Designing a minibinder against DNA polymerase III subunit chi

The binder covers a surface of the gammaproteobacterial DNA polymerase III subunit chi made of a short stretch of helix and the long loop after it, where aromatic and proline side chains lie among acidic ones. The binder has 66 residues and meets this surface with two helices.

Target sequence: MNAIFWILSDQQQAPAHAKAANVTAHIHYACVLAADLYRQNKKLLIGVENQDQAHIVDDWLWQFEADRFIPHNLPGEGPHYGSPVEINWEPSQQRRGCFVNMCQTLPDYVGKLKGVNEWHDFVPNDDVGKAAARERYKLLKQAGFNLTTNQIPDSIV

Starting binder: SADEEDKAQLEELKAEASKVMREAQKAEASDKAELKRILKDINRKYLEAMDRLRRRREERRRRRRQ

A model of the two together, with the target as the first chain:
């Protein structure tokens, strides 16, 4: 199993249209990443902490880039057969190979995720977020994940 | 074929979604809610076409196994 930690450098900020909408660089890049994974024909779960965070991500996915339509669902919205992109604060009912983690601490439902072989995570640029990301990195390493880190490109505009 | 028709519908729906997303980026706050509703409707139709393609593929695979 592979895990990638996407690093937001201290100098990086949300692009102008995300700032205008009060959307963080973290949320914006999560949407860009989800679109990239969808284009690779991967099924993914965007794991969030609660319903309010889910709605923030959902709203931004509808508008983050005009030419990047991403079919996706919140819990209770989707058809029985599911969608390629799900946003949820609970375990998915369906097997999904990609997990995109937006939670600060590892969610309690991680042990119930079916078929995850590709984990995407983030290192935000605030001290609290960095410390939480370091703890998640440690726990995933102890669980036997092959860990990589990548810098988020400066061109997140 | 039904597969070709559904694939064409997916491309049309994607193009339609792109137009609505561009409009939503420029829209006043009062208009964004209606544009989001339209996007959710396009999303539903898109997923329905994907499911029809998936079901026909699974049925063909099952028949080959028998």
């Amino acid at each position: 199993m592979n895990a990638i930690f996407w690093i937001l450098s201290d100098q990086q900020q949300a692009p102008a249209h995300a700032k205008a909408a009060n959307v963080t660089a973290h949320i914006h890049y999560a949407c860009v990443l989800a679109a990239d994974l969808y284009r690779q024909n991967k099924k993914l779960l965007i794991g969030v902490e609660n319903q309010d965070q889910a709605h923030i991500v959902d709203d931004w996915l509808w508008q983050f880039e005009a030419d990047r339509f991403i079919p996706h669902n919140l819990p209770g919205e989707g058809p029985h057969y599911g969608s390629p992109v799900e946003i949820n604060w609970e375990p998915s009912q369906q097997r999904r190979g990609c997990f995109v983690n937006m939670c600060q601490t590892l969610p309690d439902y991680v042990g119930k995720l079916k078929g995850v072989n590709e984990w995407h995570d983030f290192v935000p640029n605030d001290d609290v977020g960095k410390a939480a990301a370091r703890e998640r990195y440690k726990l995933l390493k102890q669980a036997g994940f092959n860990l990589t880190t990548n810098q988020i490109p400066d061109s997140i505009v | 074929s039904a597969d070709e028709e559904d694939k064409a519908q997916l491309e049309e729906l994607k193009a339609e979604a792109s137009k609505v997303m561009r409009e939503a980026q420029k829209a006043e706050a009062s208009d964004k809610a209606e544009l989001k509703r339209i996007l959710k409707d396009i999303n539903r139709k898109y997923l329905e076409a994907m499911d029809r393609l998936r079901r026909r593929r699974e049925e063909r695979r099952r028949r080959r196994r028998q």

Nothing here is measured in a lab: every structure and every effect on binding is a computed prediction. Each design is built on and compared with the template, the best binder so far. Substitutions are always in the binder.

1. What happens to predicted affinity when M21->F + R54->Y is introduced? It falls sharply. M21, in the first helix, rests on the target's R68 and F69, whereas phenylalanine lies against target W62 and Q63. In the second helix, Y54 reaches target Y81, but salt bridges to target D58 and E77 disappear. The rigid ring may not fit where flexible methionine does.

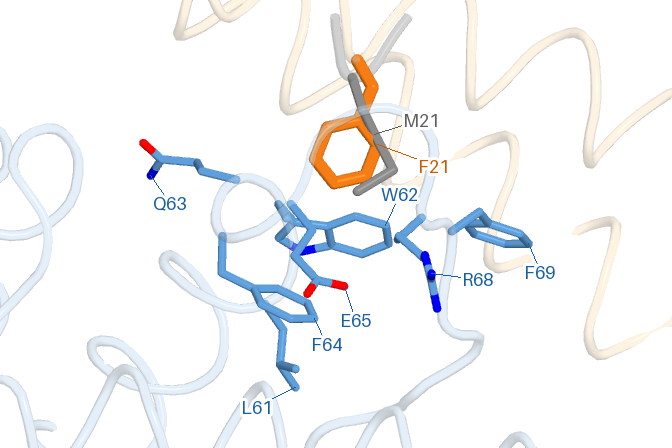
M21->F among target W62, Q63, R68 and F69, with the old side chain gray, the new one orange and target residues blue. Each close-up shows one of several predicted models, with close polar atoms joined by dashes; some don't hold up in repeat predictions, and the text doesn't count them.

2. Would M21->F + K36->L likely compromise the binder's hold? Yes, severely, by prediction. Leucine cannot make the salt bridges that K36, in the second helix, forms with target D58 and D59, and M21 is again replaced. The complex cannot be modelled reliably, so new contacts offer no explanation.

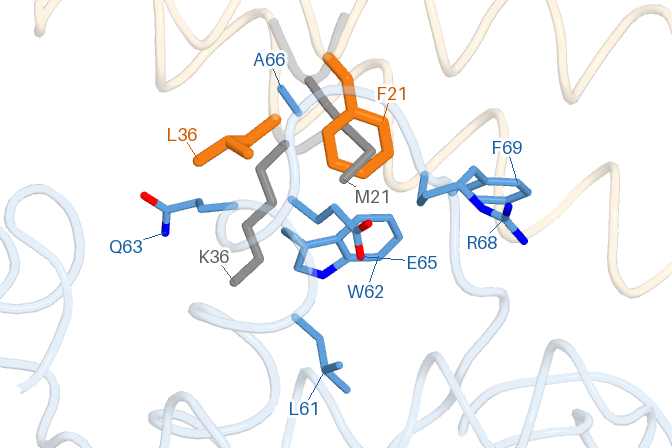
M21->F + K36->L near target W62, Q63, R68 and F69.

3. Up, down or flat: where does K14->R + L47->W send predicted binding? Far down. Position 14 only grazes target F69 with either side chain. L47, in the second helix, sits against target P71, P79 and S83. Tryptophan reaches target G82 and P84 but loses P71 and a backbone hydrogen bond to Y81, suggesting it is too bulky for this spot.

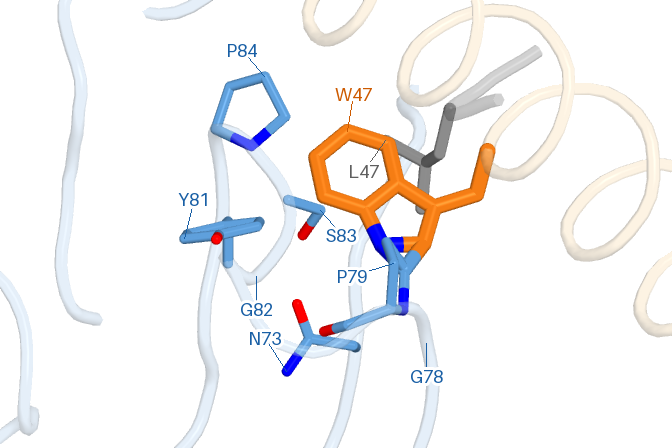
L47->W beside target P79, G82, S83 and P84.

4. What is the predicted binding verdict on Y46->F + L47->I + R54->I? Indifferent: no real change. F46 gives up a hydrogen bond to target Y38 but keeps its ring on target F69 and P71. I47 preserves leucine's packing, and position 54 had little contact to lose. Shape seems to matter more here than the tyrosine hydroxyl. The template stays.

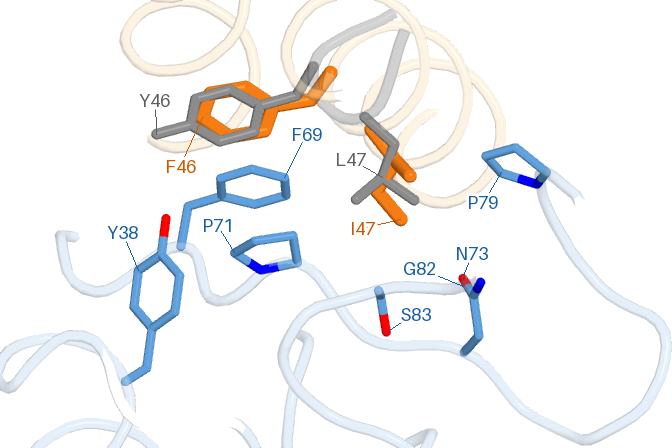
L47->I + Y46->F near target Y38, F69, P71, P79 and S83.

5. How does predicted affinity respond to M21->F + K36->R + Y46->F? It drops steeply. F21 again leaves target R68 and F69 for W62 and Q63. R36 pairs with target D59 but loses D58 and W62, while F46 keeps its packing. With M21->F common to three large losses, it is the main suspect, although it never appears alone.

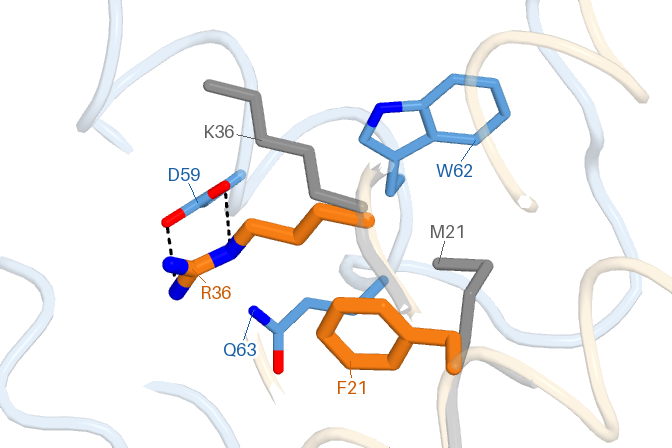
M21->F + K36->R near target D59, W62 and Q63, with the old binder laid onto the new pose.

6. Is K36->Q + K40->W likely to compromise the hold? Yes, a weaker hold is expected. Both new side chains still touch target W62, but the lysines' salt bridges to target D58, D59 and E77 are gone. Removing both positive charges beside this acidic patch probably costs more than the replacements return.

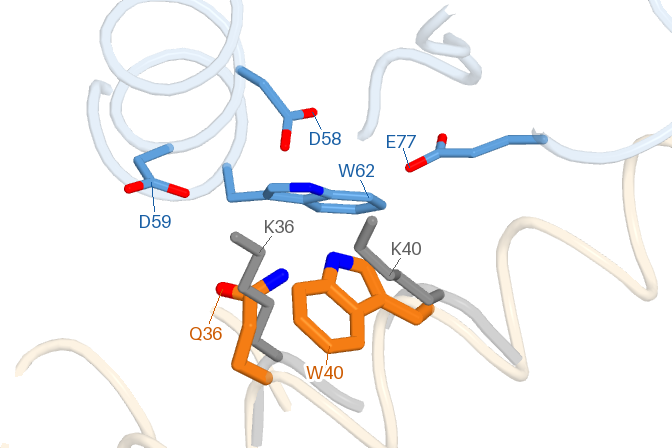
K40->W + K36->Q facing target D58, D59, W62 and E77.

7. Does S18->I + E48->Q move predicted binding up, down or leave it flat? Up. Position 18, in the first helix, still lies against target D67, now with a larger nonpolar side chain that may cover it better. Position 48 loses its charge and its faint touch on target Y81, and binder K14 settles onto target F69. Either substitution could be responsible. This design becomes the template.

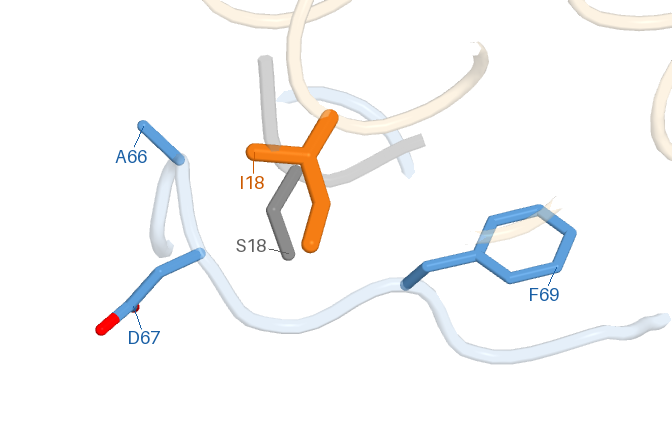
S18->I beside target A66, D67 and F69.

8. What verdict does the prediction give K14->E + D51->E? Favorable: stronger binding. E14 lies on target F69 as lysine did. Glutamate is one carbon longer than aspartate, which may be why E51, in the second helix, rests on target Y81 where D51 only brushed it. Binder N43 also gains packing on target P71 and a hydrogen bond to N73. Both substitutions join the template.

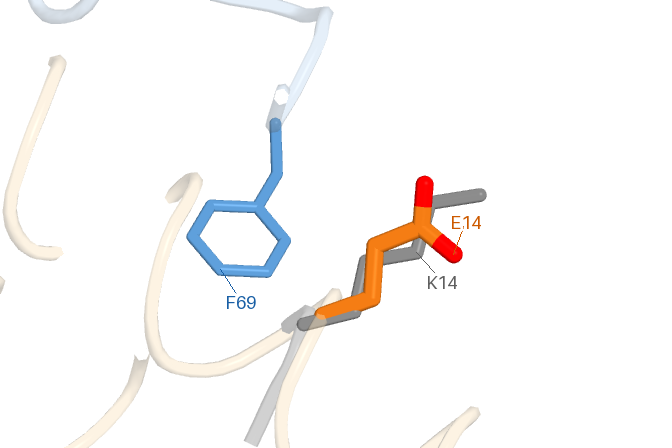
K14->E next to target F69.

9. What becomes of predicted affinity with Q25->F + N43->Q? It falls. F25, in the first helix, loses glutamine's hydrogen bond to the backbone of target Q63 and makes little contact instead. Q43 touches more of the target loop and keeps the bond to the H72 backbone, but loses the one to N73. The shorter asparagine may place its amide better.

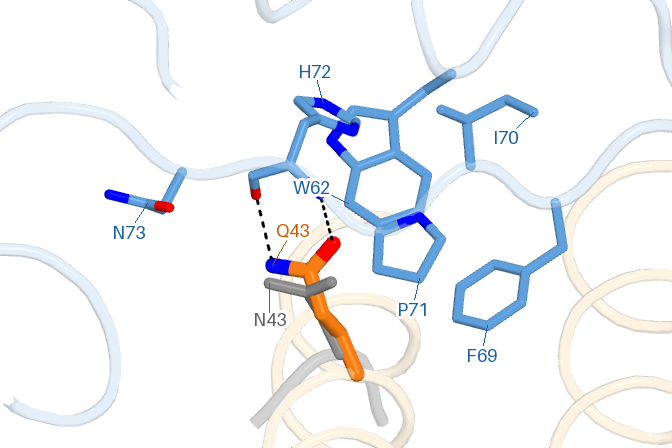
N43->Q among target W62, F69, P71, H72 and N73.

10. Would E14->S + M21->K likely loosen the hold? Yes, the prediction is weaker. Serine hardly reaches target F69, and K21 leaves that ring, hydrogen bonding to the backbone of target W62, E65 and R68. These bonds apparently do not repay the lost packing and the cost of taking a charge out of water.

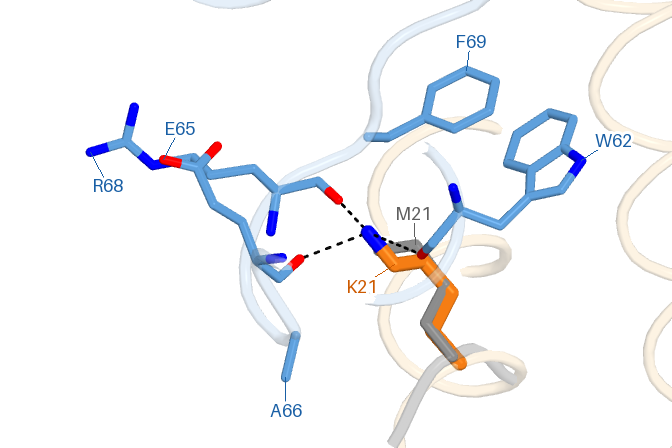
M21->K near target W62, E65, A66, R68 and F69.

11. Up, down or flat: what is predicted for Y46->H + R55->Q? Down. Position 55 makes no lasting contact before or after, which points to position 46. Histidine keeps target F69 but loses P71, so its smaller, more polar ring seems unable to span both.

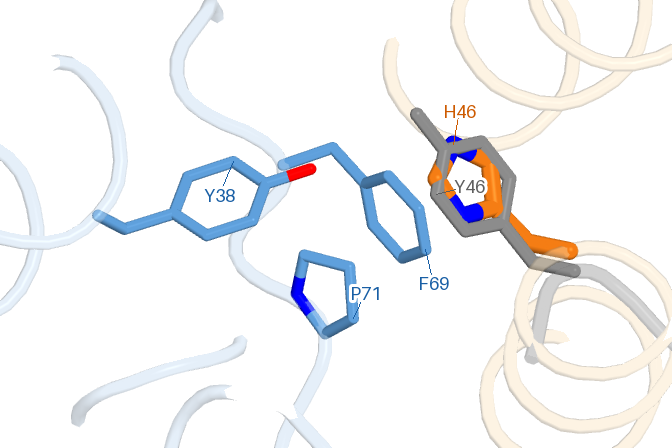
Y46->H near target Y38, F69 and P71.

12. What is the computed verdict on Y46->N + E51->F + R55->Q? Unfavorable: weaker binding. Like histidine, N46 touches target F69 but not P71. F51 keeps the contact with target Y81, and Q55 stays clear of the target. The repeated loss of P71 strengthens the case for a large aromatic ring at 46.

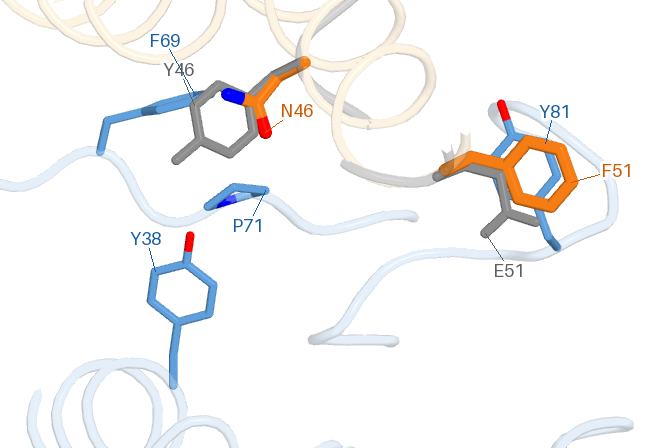
Y46->N + E51->F near target Y38, F69, P71 and Y81.

13. What happens to predicted affinity with Q25->H + Y46->F + E51->N? It holds steady. F46 spans target F69 and P71, and N51 still meets target Y81. H25 drops the hydrogen bond to target Q63 with no net penalty, so that bond looks dispensable. The template is unchanged.

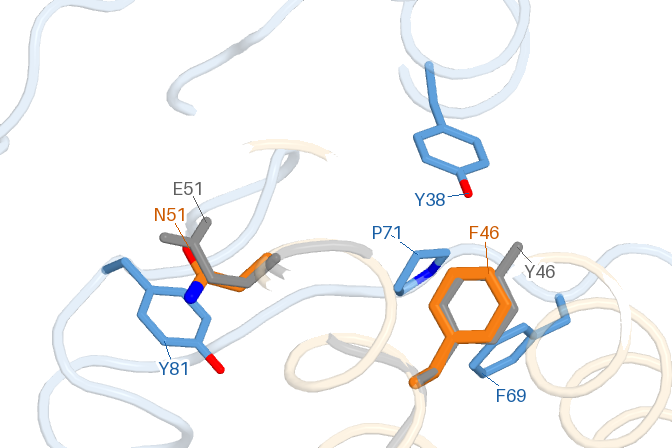
Y46->F + E51->N near target Y38, F69, P71 and Y81.

14. Would L39->Y + K40->Q likely compromise the hold? Yes, it is predicted to weaken. In the second helix, Y39 extends leucine's contact with target W62 to F69, H72 and the I70 backbone. However, Q40 loses the salt bridges to target D58 and E77, and binder N43 loses W62, P71 and N73. Crowding by the ring, the missing charge or both could explain it.

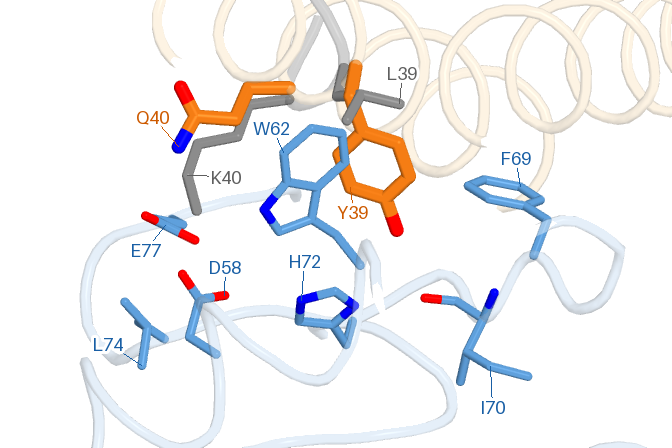
L39->Y + K40->Q near target D58, W62, F69, H72 and E77.

15. Is predicted binding up, down or flat with A17->I + I18->R? Down. I17 adds target W62 to alanine's contact with F69. R18 bonds to the backbone of target D67 but brings its positive charge close to target R39. Repulsion may contribute, as may extra bulk at 17, since binder N43 again slips from target P71 and N73.

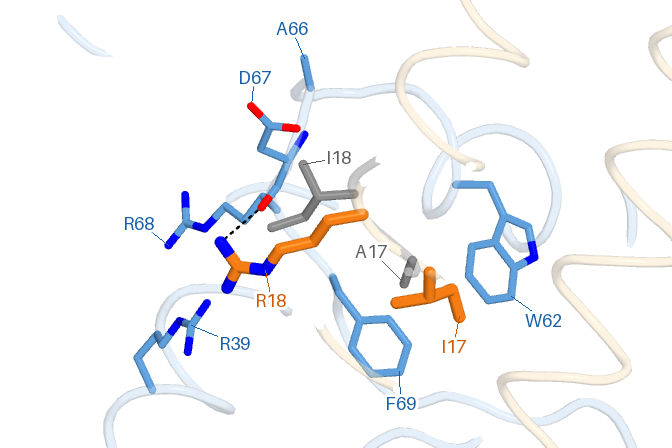
I18->R + A17->I near target R39, W62, D67 and F69.

16. What is the predicted verdict on M21->Y + Q25->N + L47->Y? Strongly unfavorable: much weaker binding. The binder adopts a different pose, with Y21 against target Y38 and R39, N25 out of contact, and Y47 moved from target P79 and S83 to W62. Rings at 21 and 47 probably do not fit the original arrangement.

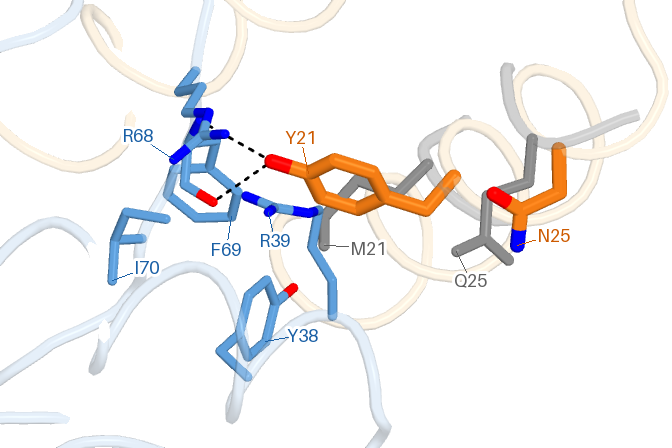
M21->Y + Q25->N near target Y38, R39 and F69, with the old binder laid onto the new pose.

17. How does predicted affinity change with E14->Q + A17->Y? It falls sharply. Q14 only skims target F69. Y17 packs against target W62, R68 and F69 and bonds to the target backbone, but binder M21 loses F69. The tyrosine seems to displace its neighbor, so a residue can gain contacts while the whole interface suffers.

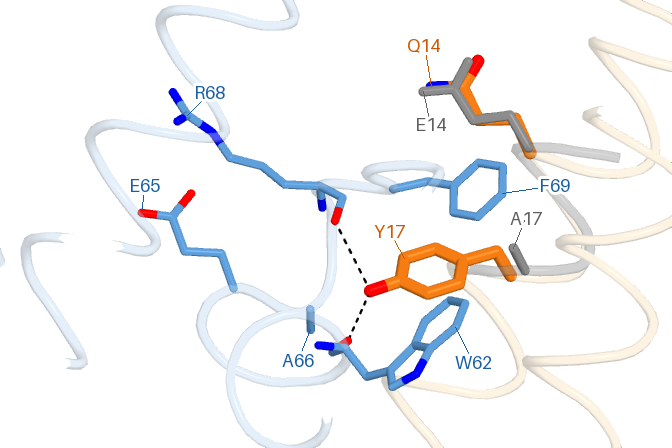
A17->Y + E14->Q near target W62, R68 and F69.

18. Would Q25->A + K36->F + E51->Y likely compromise the hold? Unlikely; it is predicted to tighten. F36 trades salt bridges to target D58 and D59 for packing on D59, W62 and Q63, while binder K40 keeps its own bridges. A25 loses its hydrogen bond to target Q63, but binder K32 gains one, and Y51 rests on target Y81. A broad ring may cover the area around W62 better than earlier replacements at 36, though no substitution is isolated. All three are kept.

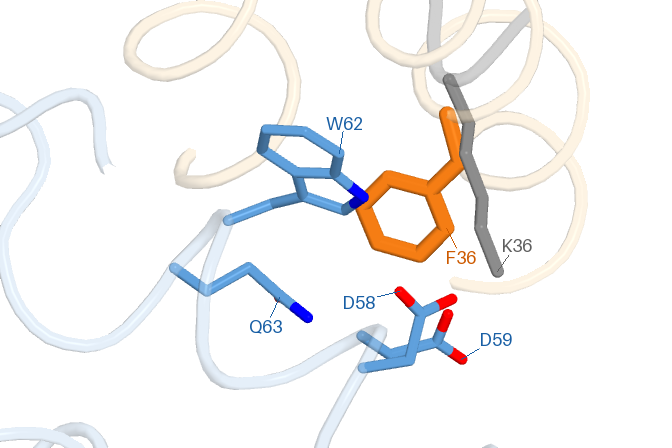
K36->F against target D58, D59, W62 and Q63.

Design 18 is the best overall, with a confidently modelled interface and far stronger predicted binding than the start. It carries K14->E + S18->I + Q25->A + K36->F + E48->Q + D51->Y.

Final binder: SADEEDKAQLEELEAEAIKVMREAAKAEASDKAELFRILKDINRKYLQAMYRLRRRREERRRRRRQ

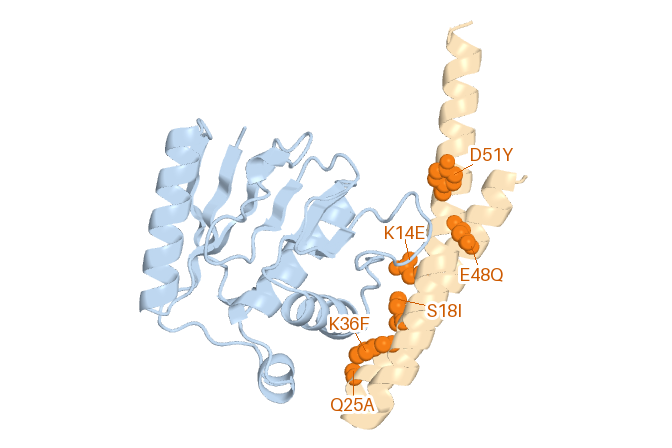
The whole final complex, with the target pale blue, the binder pale orange and side chains that differ from the start as orange spheres.

What does this target want from a binder? The predictions favor close packing around its W62 and F69, supplied by a small A17, a flexible nonpolar M21, L39 and a tyrosine or phenylalanine at 46 that also reaches target P71. They favor leucine or isoleucine at 47 against target P79 and S83, and N43 bonded to the target's H72 backbone and N73. Binder R22 keeps a salt bridge to target D67, and K40 to target D58 and E77. Binder E14, I18, F36 and Y51 belong to improving combinations, while positions 25 and 51 tolerate several side chains.

Because substitutions come in groups, the cautions are inferences too. The predictions disfavor added bulk at binder positions 17 and 39, rings at 21 and 47, lysine at 21, smaller polar residues at 46, arginine at 18 and removal of the charge at 40.